Mutating a two-helix minibinder against vinculin

The target was vinculin from a protostome, possibly just one domain of it: MDVIKAAQEISDAGAKLNSLAKQIGDESVESETKKDLFAYLQRITLYCQQLNITSRVKADVQQVGNELVVSGLESAMSLIQTARNLLNAVVLTVKAAYIASTKVFFCTIYLTKPKYYEILLKI

The starting design was a 68-residue minibinder: EEEEEESSRSKILKELFDTAEELFKAVEKIIDGFKDLVGDYGEKFKVSFRDFRDEIDGLERKIEALEE

Here is the predicted structure of the unmutated complex.
């Protein structure tokens, strides 16, 4: 029961993370950081789907019988690895979004230099 | 206007950090749901979870320093 709710929360949070990071990436002027960000977002989508599917299969089987519990050890190891891969991809995405956001910030500062010359002309 | 756009980008980035934490919490709930099955592997995950969380917190502090 908690597993199914958590799987939905992962799907919701993953989609929201994707939307926010994509928004930052679309605004970025740096194409290499943008490419890295979008590659990480594809990983997040893949791992969220894998984790959701894996957890749903385990939850459904736990409701029906006991035999999968014995054979579920390999699936539990796969679940843990998928979860680690997802968290790593999230960290990489946040780092890339941070870099992309700071580069946009620095471009904004650079654009204010013409504003400095405009002030001088008024004086 | 430029200050509002910078504040808007900073707000989006902070929402990204908050959403990442929501995702981490949801993943932890799944691992806890299979705790009896995963055993020692679940404990290794919780160590990694803390490390990832610490990295996100560090990035958030860097963002706050840039706004100053």
């Amino acid at each position: 029961m908690d597993v199914i709710k958590a799987a939905q929360e992962i799907s919701d949070a993953g989609a929201k993370l994707n939307s926010l990071a994509k928004q930052i990436g679309d605004e970025s002027v740096e194409s290499e950081t943008k490419k890295d960000l979008f590659a990480y977002l594809q990983r997040i989508t893949l791992y969220c789907q894998q984790l959701n599917i894996t957890s749903r299969v385990k939850a459904d089987v736990q409701q029906v019988g006991n035999e999968l519990v014995v054979s579920g050890l390999e699936s539990a190891m796969s679940l843990i690895q998928t979860a680690r891969n997802l968290l790593n991809a999230v960290v990489l995405t946040v780092k890339a979004a941070y870099i992309a956001s700071t580069k946009v910030f620095f471009c904004t500062i650079y654009l204010t230099k013409p504003k400095y010359y405009e002030i001088l002309l008024k004086i | 206007e430029e200050e509002e756009e910078e504040s808007s980008r900073s707000k989006i980035l902070k929402e990204l950090f908050d959403t990442a934490e929501e995702l981490f919490k949801a993943v932890e709930k799944i691992i806890d749901g299979f705790k009896d099955l995963v055993g020692d592997y679940g404990e290794k995950f919780k160590v990694s979870f803390r490390d990832f969380r610490d990295e996100i917190d560090g990035l958030e502090r860097k963002i706050e320093a840039l706004e100053e």

The site was a largely hydrophobic helical surface. The binder's first helix ran along target residues including Ile10, Leu17, Leu20 and Ile24, while its second covered Ile80, Leu87, Val91 and Tyr98. All structures and binding changes here came from a prediction model, with nothing measured. Each variant was built on and compared with the current lead, initially the starting design.

V38L/E55F changed binder Val38, which touched target Ala76 and Ile80, and Glu55, which formed a salt bridge with target Lys95. Predicted binding was essentially unchanged, and the starting design stayed the lead. Leu38 kept both partners, while Phe55 traded the salt bridge for contact with target Val91, perhaps an even exchange.

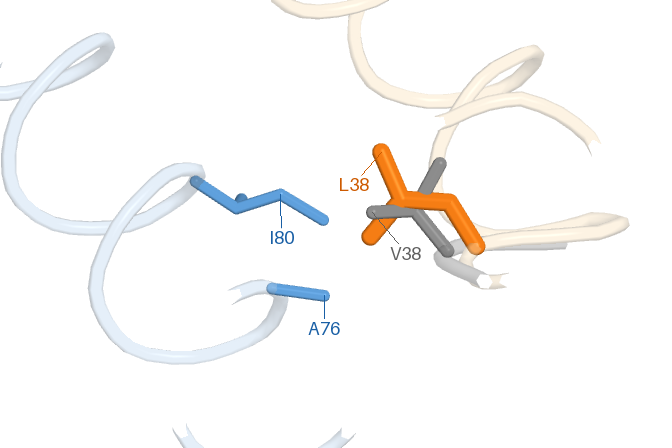
V38L beside target Ala76 and Ile80, with the old side chain gray, the new one orange and target residues blue. These views use one predicted model apiece and draw its polar contacts as dashes; only those that persist from model to model count as bonds in the text.

F34L/K62F replaced binder Phe34, nestled among target Val3, Ser55, Lys58, Gln62 and Leu79, and Lys62, which lay against target Tyr98. The variant was set aside with about the same predicted affinity. Leu34 shifted toward target Ala76, Leu79 and Ile80, and Phe62 stayed on Tyr98. Alternative hydrophobic packing may have compensated for the lost ring at 34.

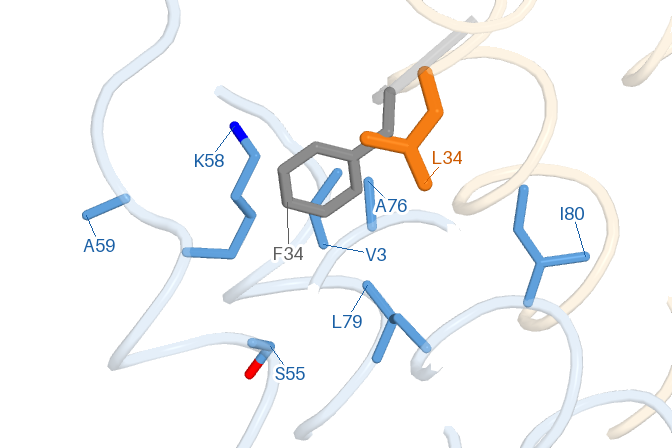
F34L with target Val3, Ser55, Lys58, Ala76, Leu79 and Ile80.

K44R/F45I/L59Q altered the second helix, where Lys44 grazed target Arg84, Phe45 covered target Ile80, Ala83 and Leu87, and Leu59 met target Val94, Lys95 and Tyr98. This was a poorer predicted binder and was dropped. The model could not place it reliably, so its contacts were unknown. Losing two hydrophobic side chains might have mattered, but no single mutation could be blamed.

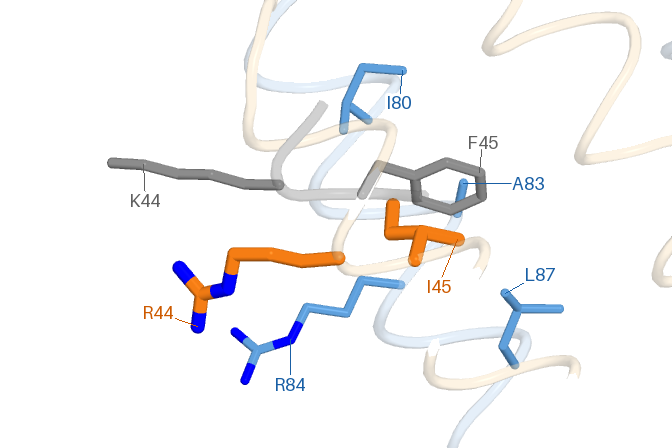
F45I and K44R near target Ile80, Ala83, Arg84 and Leu87.

L13M/K44D changed binder Leu13, which sat against target Ile24, Ala97 and Tyr98, along with Lys44 at the edge of target Arg84. Predicted affinity increased, and this became the current lead. Met13 kept those partners and also reached target Ser101, while Asp44 made no lasting contact. Methionine's longer reach or the removal of a positive charge near Arg84 could each have helped.

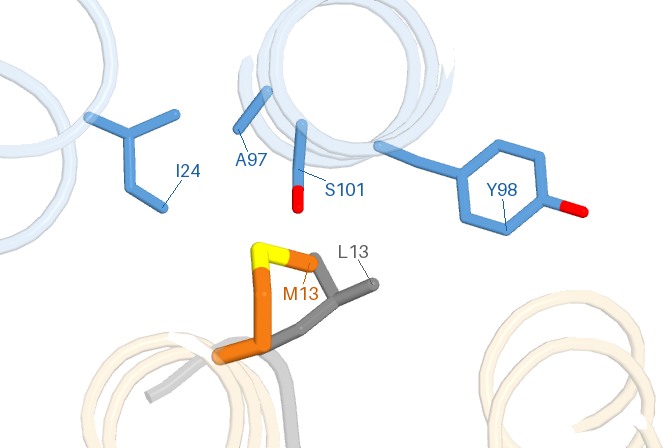
L13M among target Ile24, Ala97, Tyr98 and Ser101.

In I12Y/F52I, the outgoing Ile12 touched target Leu20, Gln23 and Ile24, and Phe52 spanned target Leu87, Asn88 and Val91. The pair was predicted to destabilize the complex greatly and was discarded. Tyr12 left Leu20 but hydrogen-bonded to Gln23, while Ile52 held only Leu87. A shorter, branched side chain probably could not cover the ring's patch.

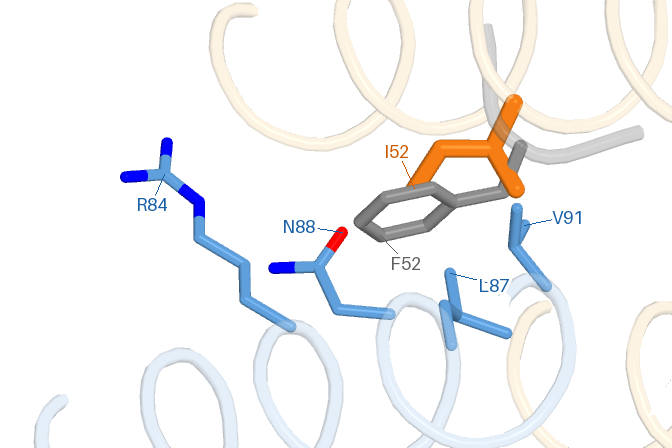
F52I beside target Arg84, Leu87, Asn88 and Val91.

L23I/L66H replaced binder Leu23, in contact with target Ile10, Ala13, Leu86 and Val90, and Leu66, which touched target Phe105. Predicted binding held roughly steady, so the lead stood. Ile23 kept Ala13 and Val90 and picked up target Leu17, while His66 had no consistent partner. The packing at Phe105 was apparently dispensable.

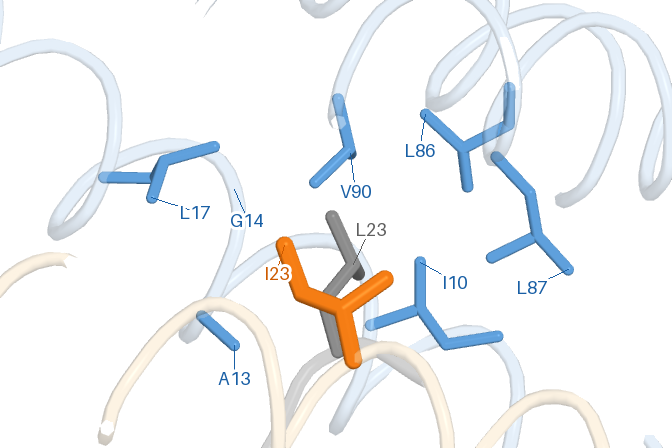
L23I among target Ile10, Ala13, Leu17, Leu86 and Val90.

S48R changed only binder Ser48, which hydrogen-bonded to target Arg84. Predicted affinity fell sharply, and the mutation was not kept. Arg48 lost that bond and merely brushed target Asn88. A bulky positive side chain next to the target's own arginine likely brought both crowding and repulsion.

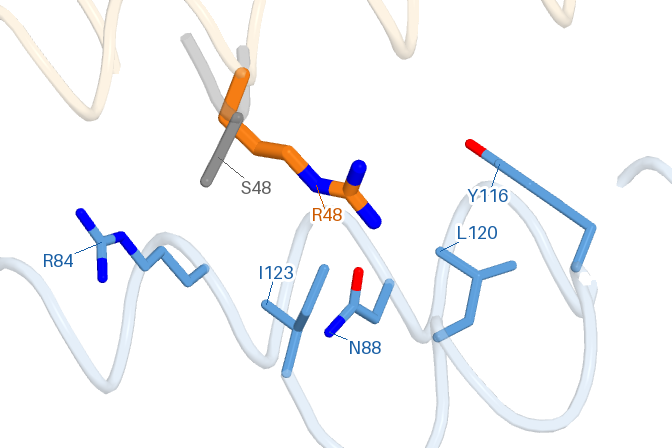
S48R near target Arg84 and Asn88.

L16K/L66F exchanged binder Leu16, set against target Leu17, Leu20 and Ala21, and Leu66, beside target Phe105. The result was a much poorer predicted binder, and the lead was retained. No trustworthy bound arrangement emerged. Putting lysine's charge into a hydrophobic patch was the likelier cause, though Phe66 could not be cleared.

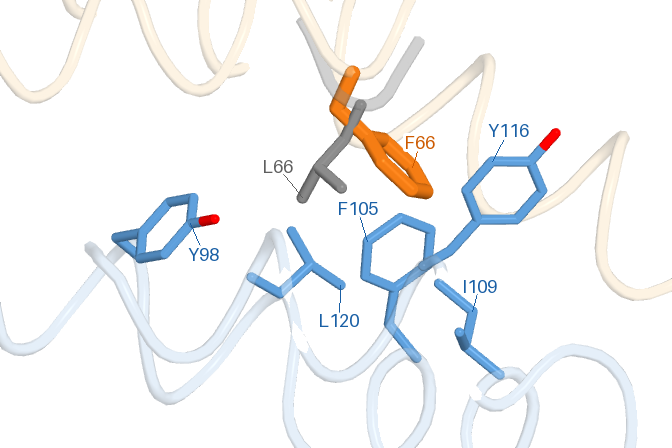
L66F near target Tyr98, Phe105 and Tyr116.

Y41F removed the hydroxyl from binder Tyr41, which rested on target Leu73, Met77 and Ile80. With predicted binding about unchanged, the lead kept its tyrosine. Phe41 touched the same residues, suggesting that the hydroxyl added little.

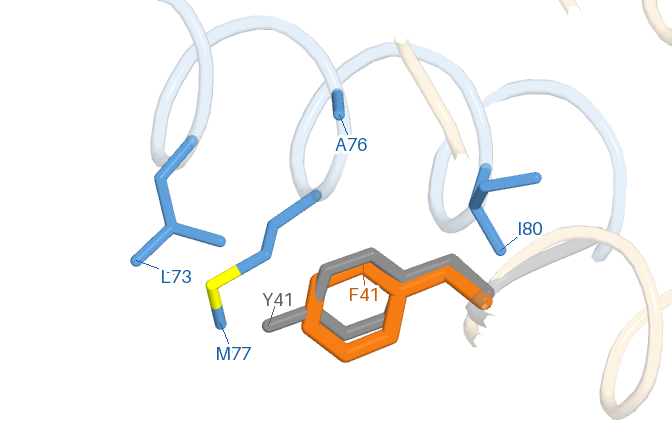
Y41F against target Leu73, Met77 and Ile80.

K29W/F45Y changed binder Lys29, which touched target Ala6 and paired with target Glu9, and Phe45, on target Ile80, Ala83 and Leu87. Predicted binding was reduced, so neither was adopted. Trp29 met target Met1 and Ala6 but gave up the salt bridge. Tyr45 kept Ile80 and moved toward target Arg84, leaving Ala83 and Leu87. Either loss could have been responsible.

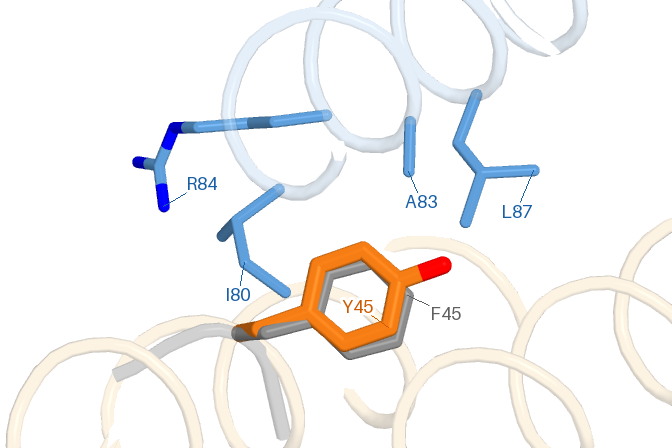
F45Y with target Ile80, Ala83, Arg84 and Leu87.

I12Y/K29R revisited binder Ile12, on target Leu20, Gln23 and Ile24, and Lys29, the partner of target Glu9. Predicted affinity hardly moved, and the lead stayed. Tyr12 touched only Ile24, while Arg29 preserved the salt bridge. Since tyrosine was tolerated here, F52I looked the likelier cause of the earlier I12Y/F52I loss.

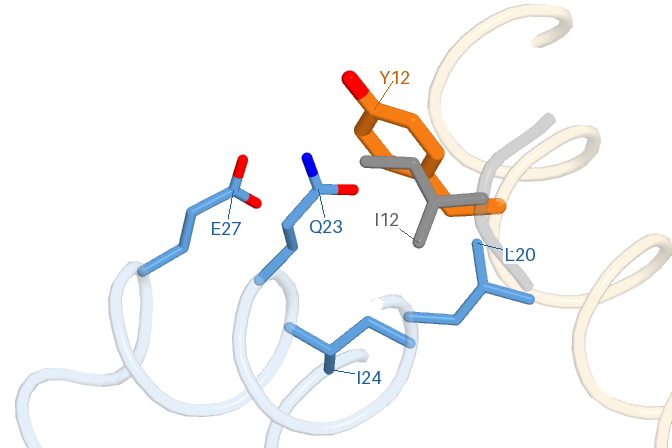
I12Y beside target Leu20, Gln23 and Ile24.

M13L/V38P/G42H replaced binder Met13, on target Ile24, Ala97, Tyr98 and Ser101; Val38, on target Ala76 and Ile80; and Gly42, just within reach of Ile80. It was a comparable predicted binder and did not displace the lead. Leu13 lost Ser101, Pro38 only skimmed target Leu73, and His42 found no stable contact. This cast doubt on methionine alone explaining the L13M/K44D gain.

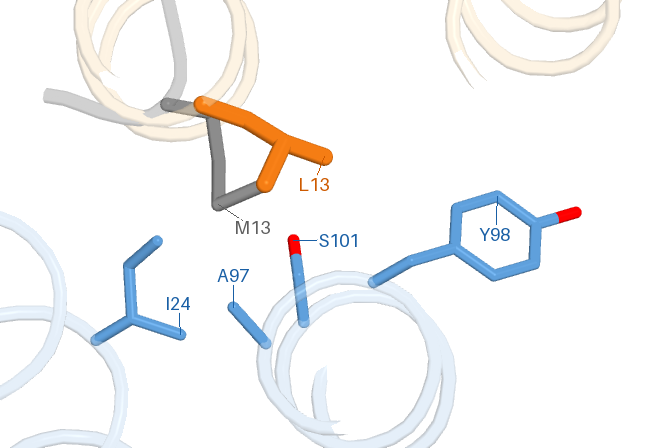
M13L among target Ile24, Ala97, Tyr98 and Ser101.

F34Y/Y41P/L59I altered binder Phe34, in its pocket around target Ser55, Lys58 and Leu79; Tyr41, on target Leu73, Met77 and Ile80; and Leu59, on target Val94, Lys95 and Tyr98. The complex was predicted to be about as stable, leaving the lead in place. Pro41 kept only Met77, and Ile59 kept all its partners. Tyr34 packed less widely but hydrogen-bonded to the Ser55 backbone, possibly offsetting the losses.

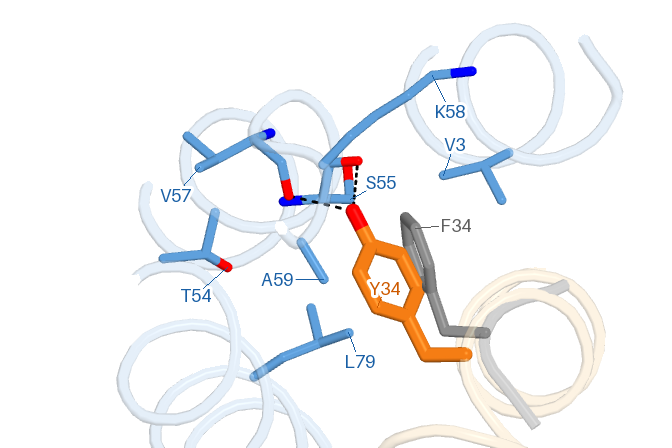
F34Y near target Ser55, Lys58 and Leu79.

F52Q changed only binder Phe52, the ring lying across target Leu87, Asn88 and Val91. Predicted binding was greatly reduced, and Phe52 stayed. Gln52 still reached Leu87 and Val91, but a flexible polar side chain presumably covered them poorly. Together with the isoleucine result, this pointed to a need for a broad hydrophobic face.

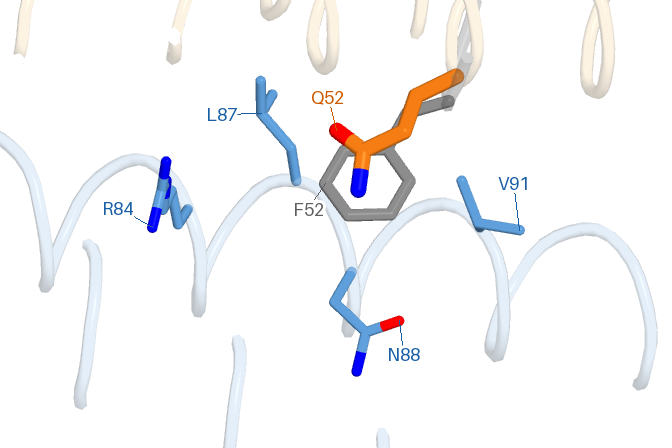
F52Q beside target Leu87, Asn88 and Val91.

I30L swapped binder Ile30, surrounded by target Ala6, Ala7, Ile10, Leu51 and Ser55, for its isomer. The mutation was predicted to stabilize the complex and joined the current lead. Leu30 gained target Val3 and let go of Ala7 and Ser55, while binder Glu22 formed a salt bridge with target Lys16. Leucine branches farther from the backbone, which may have fitted this pocket better.

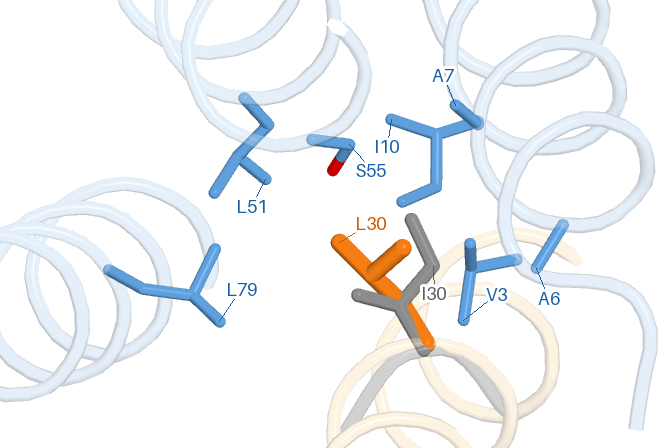
I30L among target Val3, Ala6, Ala7, Ile10, Leu51 and Ser55.

F24L/V27I changed binder Phe24, on target Leu87 and Val90, and Val27, on target Ile10, Ala83 and Leu87. Predicted affinity decreased steeply, and both were discarded. Each new residue kept the old partners, and Ile27 added target Leu86, so the local contacts did not explain the drop. The helix may have shifted, since binder Glu22 lost its salt bridge and Leu23 left Leu86.

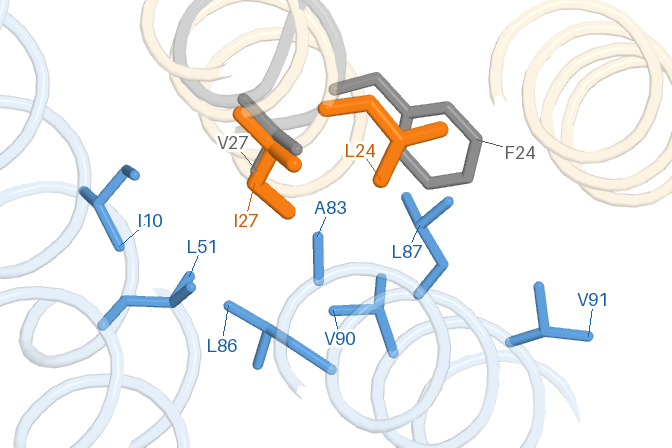
V27I and F24L near target Ile10, Ala83, Leu86, Leu87 and Val90.

I12F/F45L replaced binder Ile12, now touching only target Ile24, and Phe45, on target Ile80, Ala83 and Leu87. This variant was a far poorer predicted binder and went no further. Phe12 added target Leu20 and Gln23, but Leu45, like tyrosine before it, left Ala83 and Leu87 for target Arg84. Every variant that replaced Phe45 had lost predicted affinity, implicating that position, although it was never mutated alone.

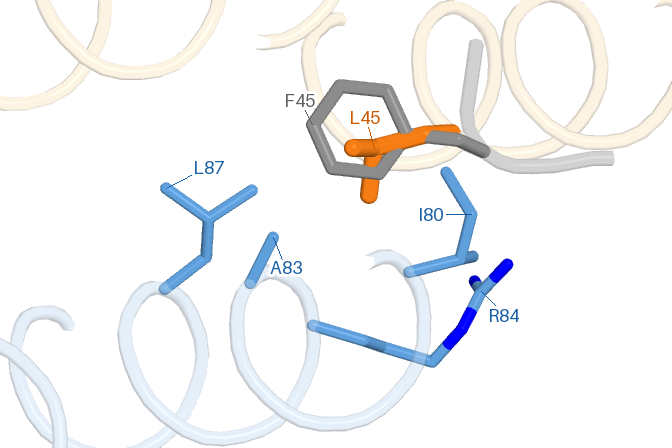
F45L with target Ile80, Ala83, Arg84 and Leu87.

E2S/L16I changed binder Glu2, a loop residue with no regular target contact, and Leu16, on target Leu17, Leu20 and Ala21. Predicted binding improved, and both mutations entered the current lead. Ser2 remained unengaged, and Ile16 touched Leu17 and Leu20. Elsewhere, binder Ile12 regained target Gln23 and Leu59 reached target Ile123. The contacts offered no clear explanation or way to divide the credit.

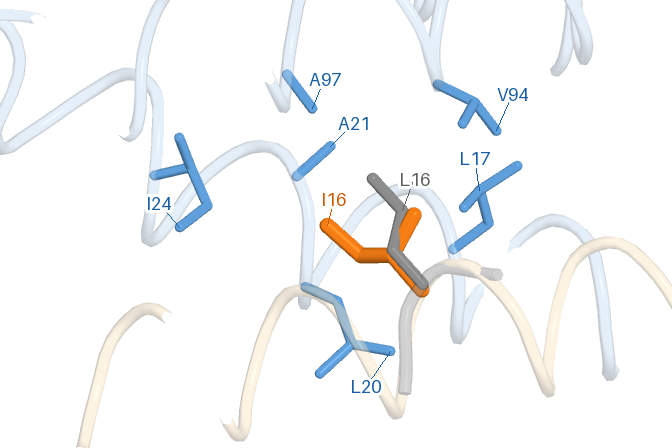
L16I beside target Leu17, Leu20 and Ala21.

S8R/L37I/L59T altered binder Ser8, which had no settled partner; Leu37, on target Lys58 and Gly72; and Leu59, by then on target Lys95 and Ile123. The variant was a better predicted binder and became the current lead. Arg8 formed a salt bridge with target Glu27, Ile37 moved to target Gln62, and Thr59 made only glancing contacts. The new charge pair was a plausible contributor, but it was not tested alone.

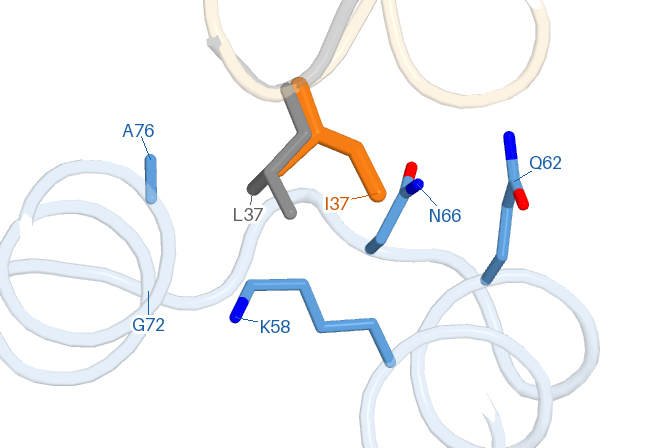
L37I near target Lys58, Gln62 and Gly72.

That lead was the best design overall and a far better predicted binder than the start, carrying E2S/S8R/L13M/L16I/I30L/L37I/K44D/L59T in a confidently modelled interface: ESEEEESRRSKIMKEIFDTAEELFKAVEKLIDGFKDIVGDYGEDFKVSFRDFRDEIDGTERKIEALEE

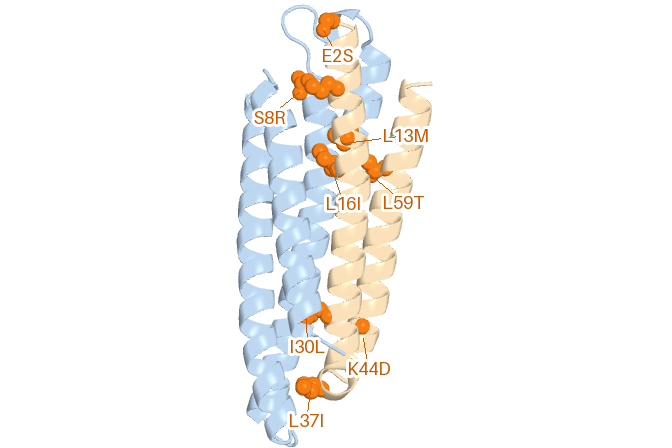
The final complex, with the target pale blue, the binder pale orange and side chains that differ from the start as orange spheres.

Overall, the predictions favored a hydrophobic core with phenylalanines at binder positions 45 and 52, covering the target from Ile80 to Val91. They favored leucine at binder 30 near target Ile10 and Leu51, an aliphatic residue at 16 against target Leu17 and Leu20, and keeping Phe24 and Val27 together. Only the preferences at 30, 48 and 52 rested on single mutations that shifted predicted binding.

Around that core, the favored design had a small hydrogen-bonding serine at binder 48 facing target Arg84, positive residues at binder 8 and 29 opposite target Glu27 and Glu9, and glutamate at binder 22 opposite target Lys16. Binder positions 34, 38, 41 and 59 appeared more forgiving. The predictions argued against arginine at 48, against smaller or more polar replacements for Phe45 and Phe52, and probably against a charge at 16.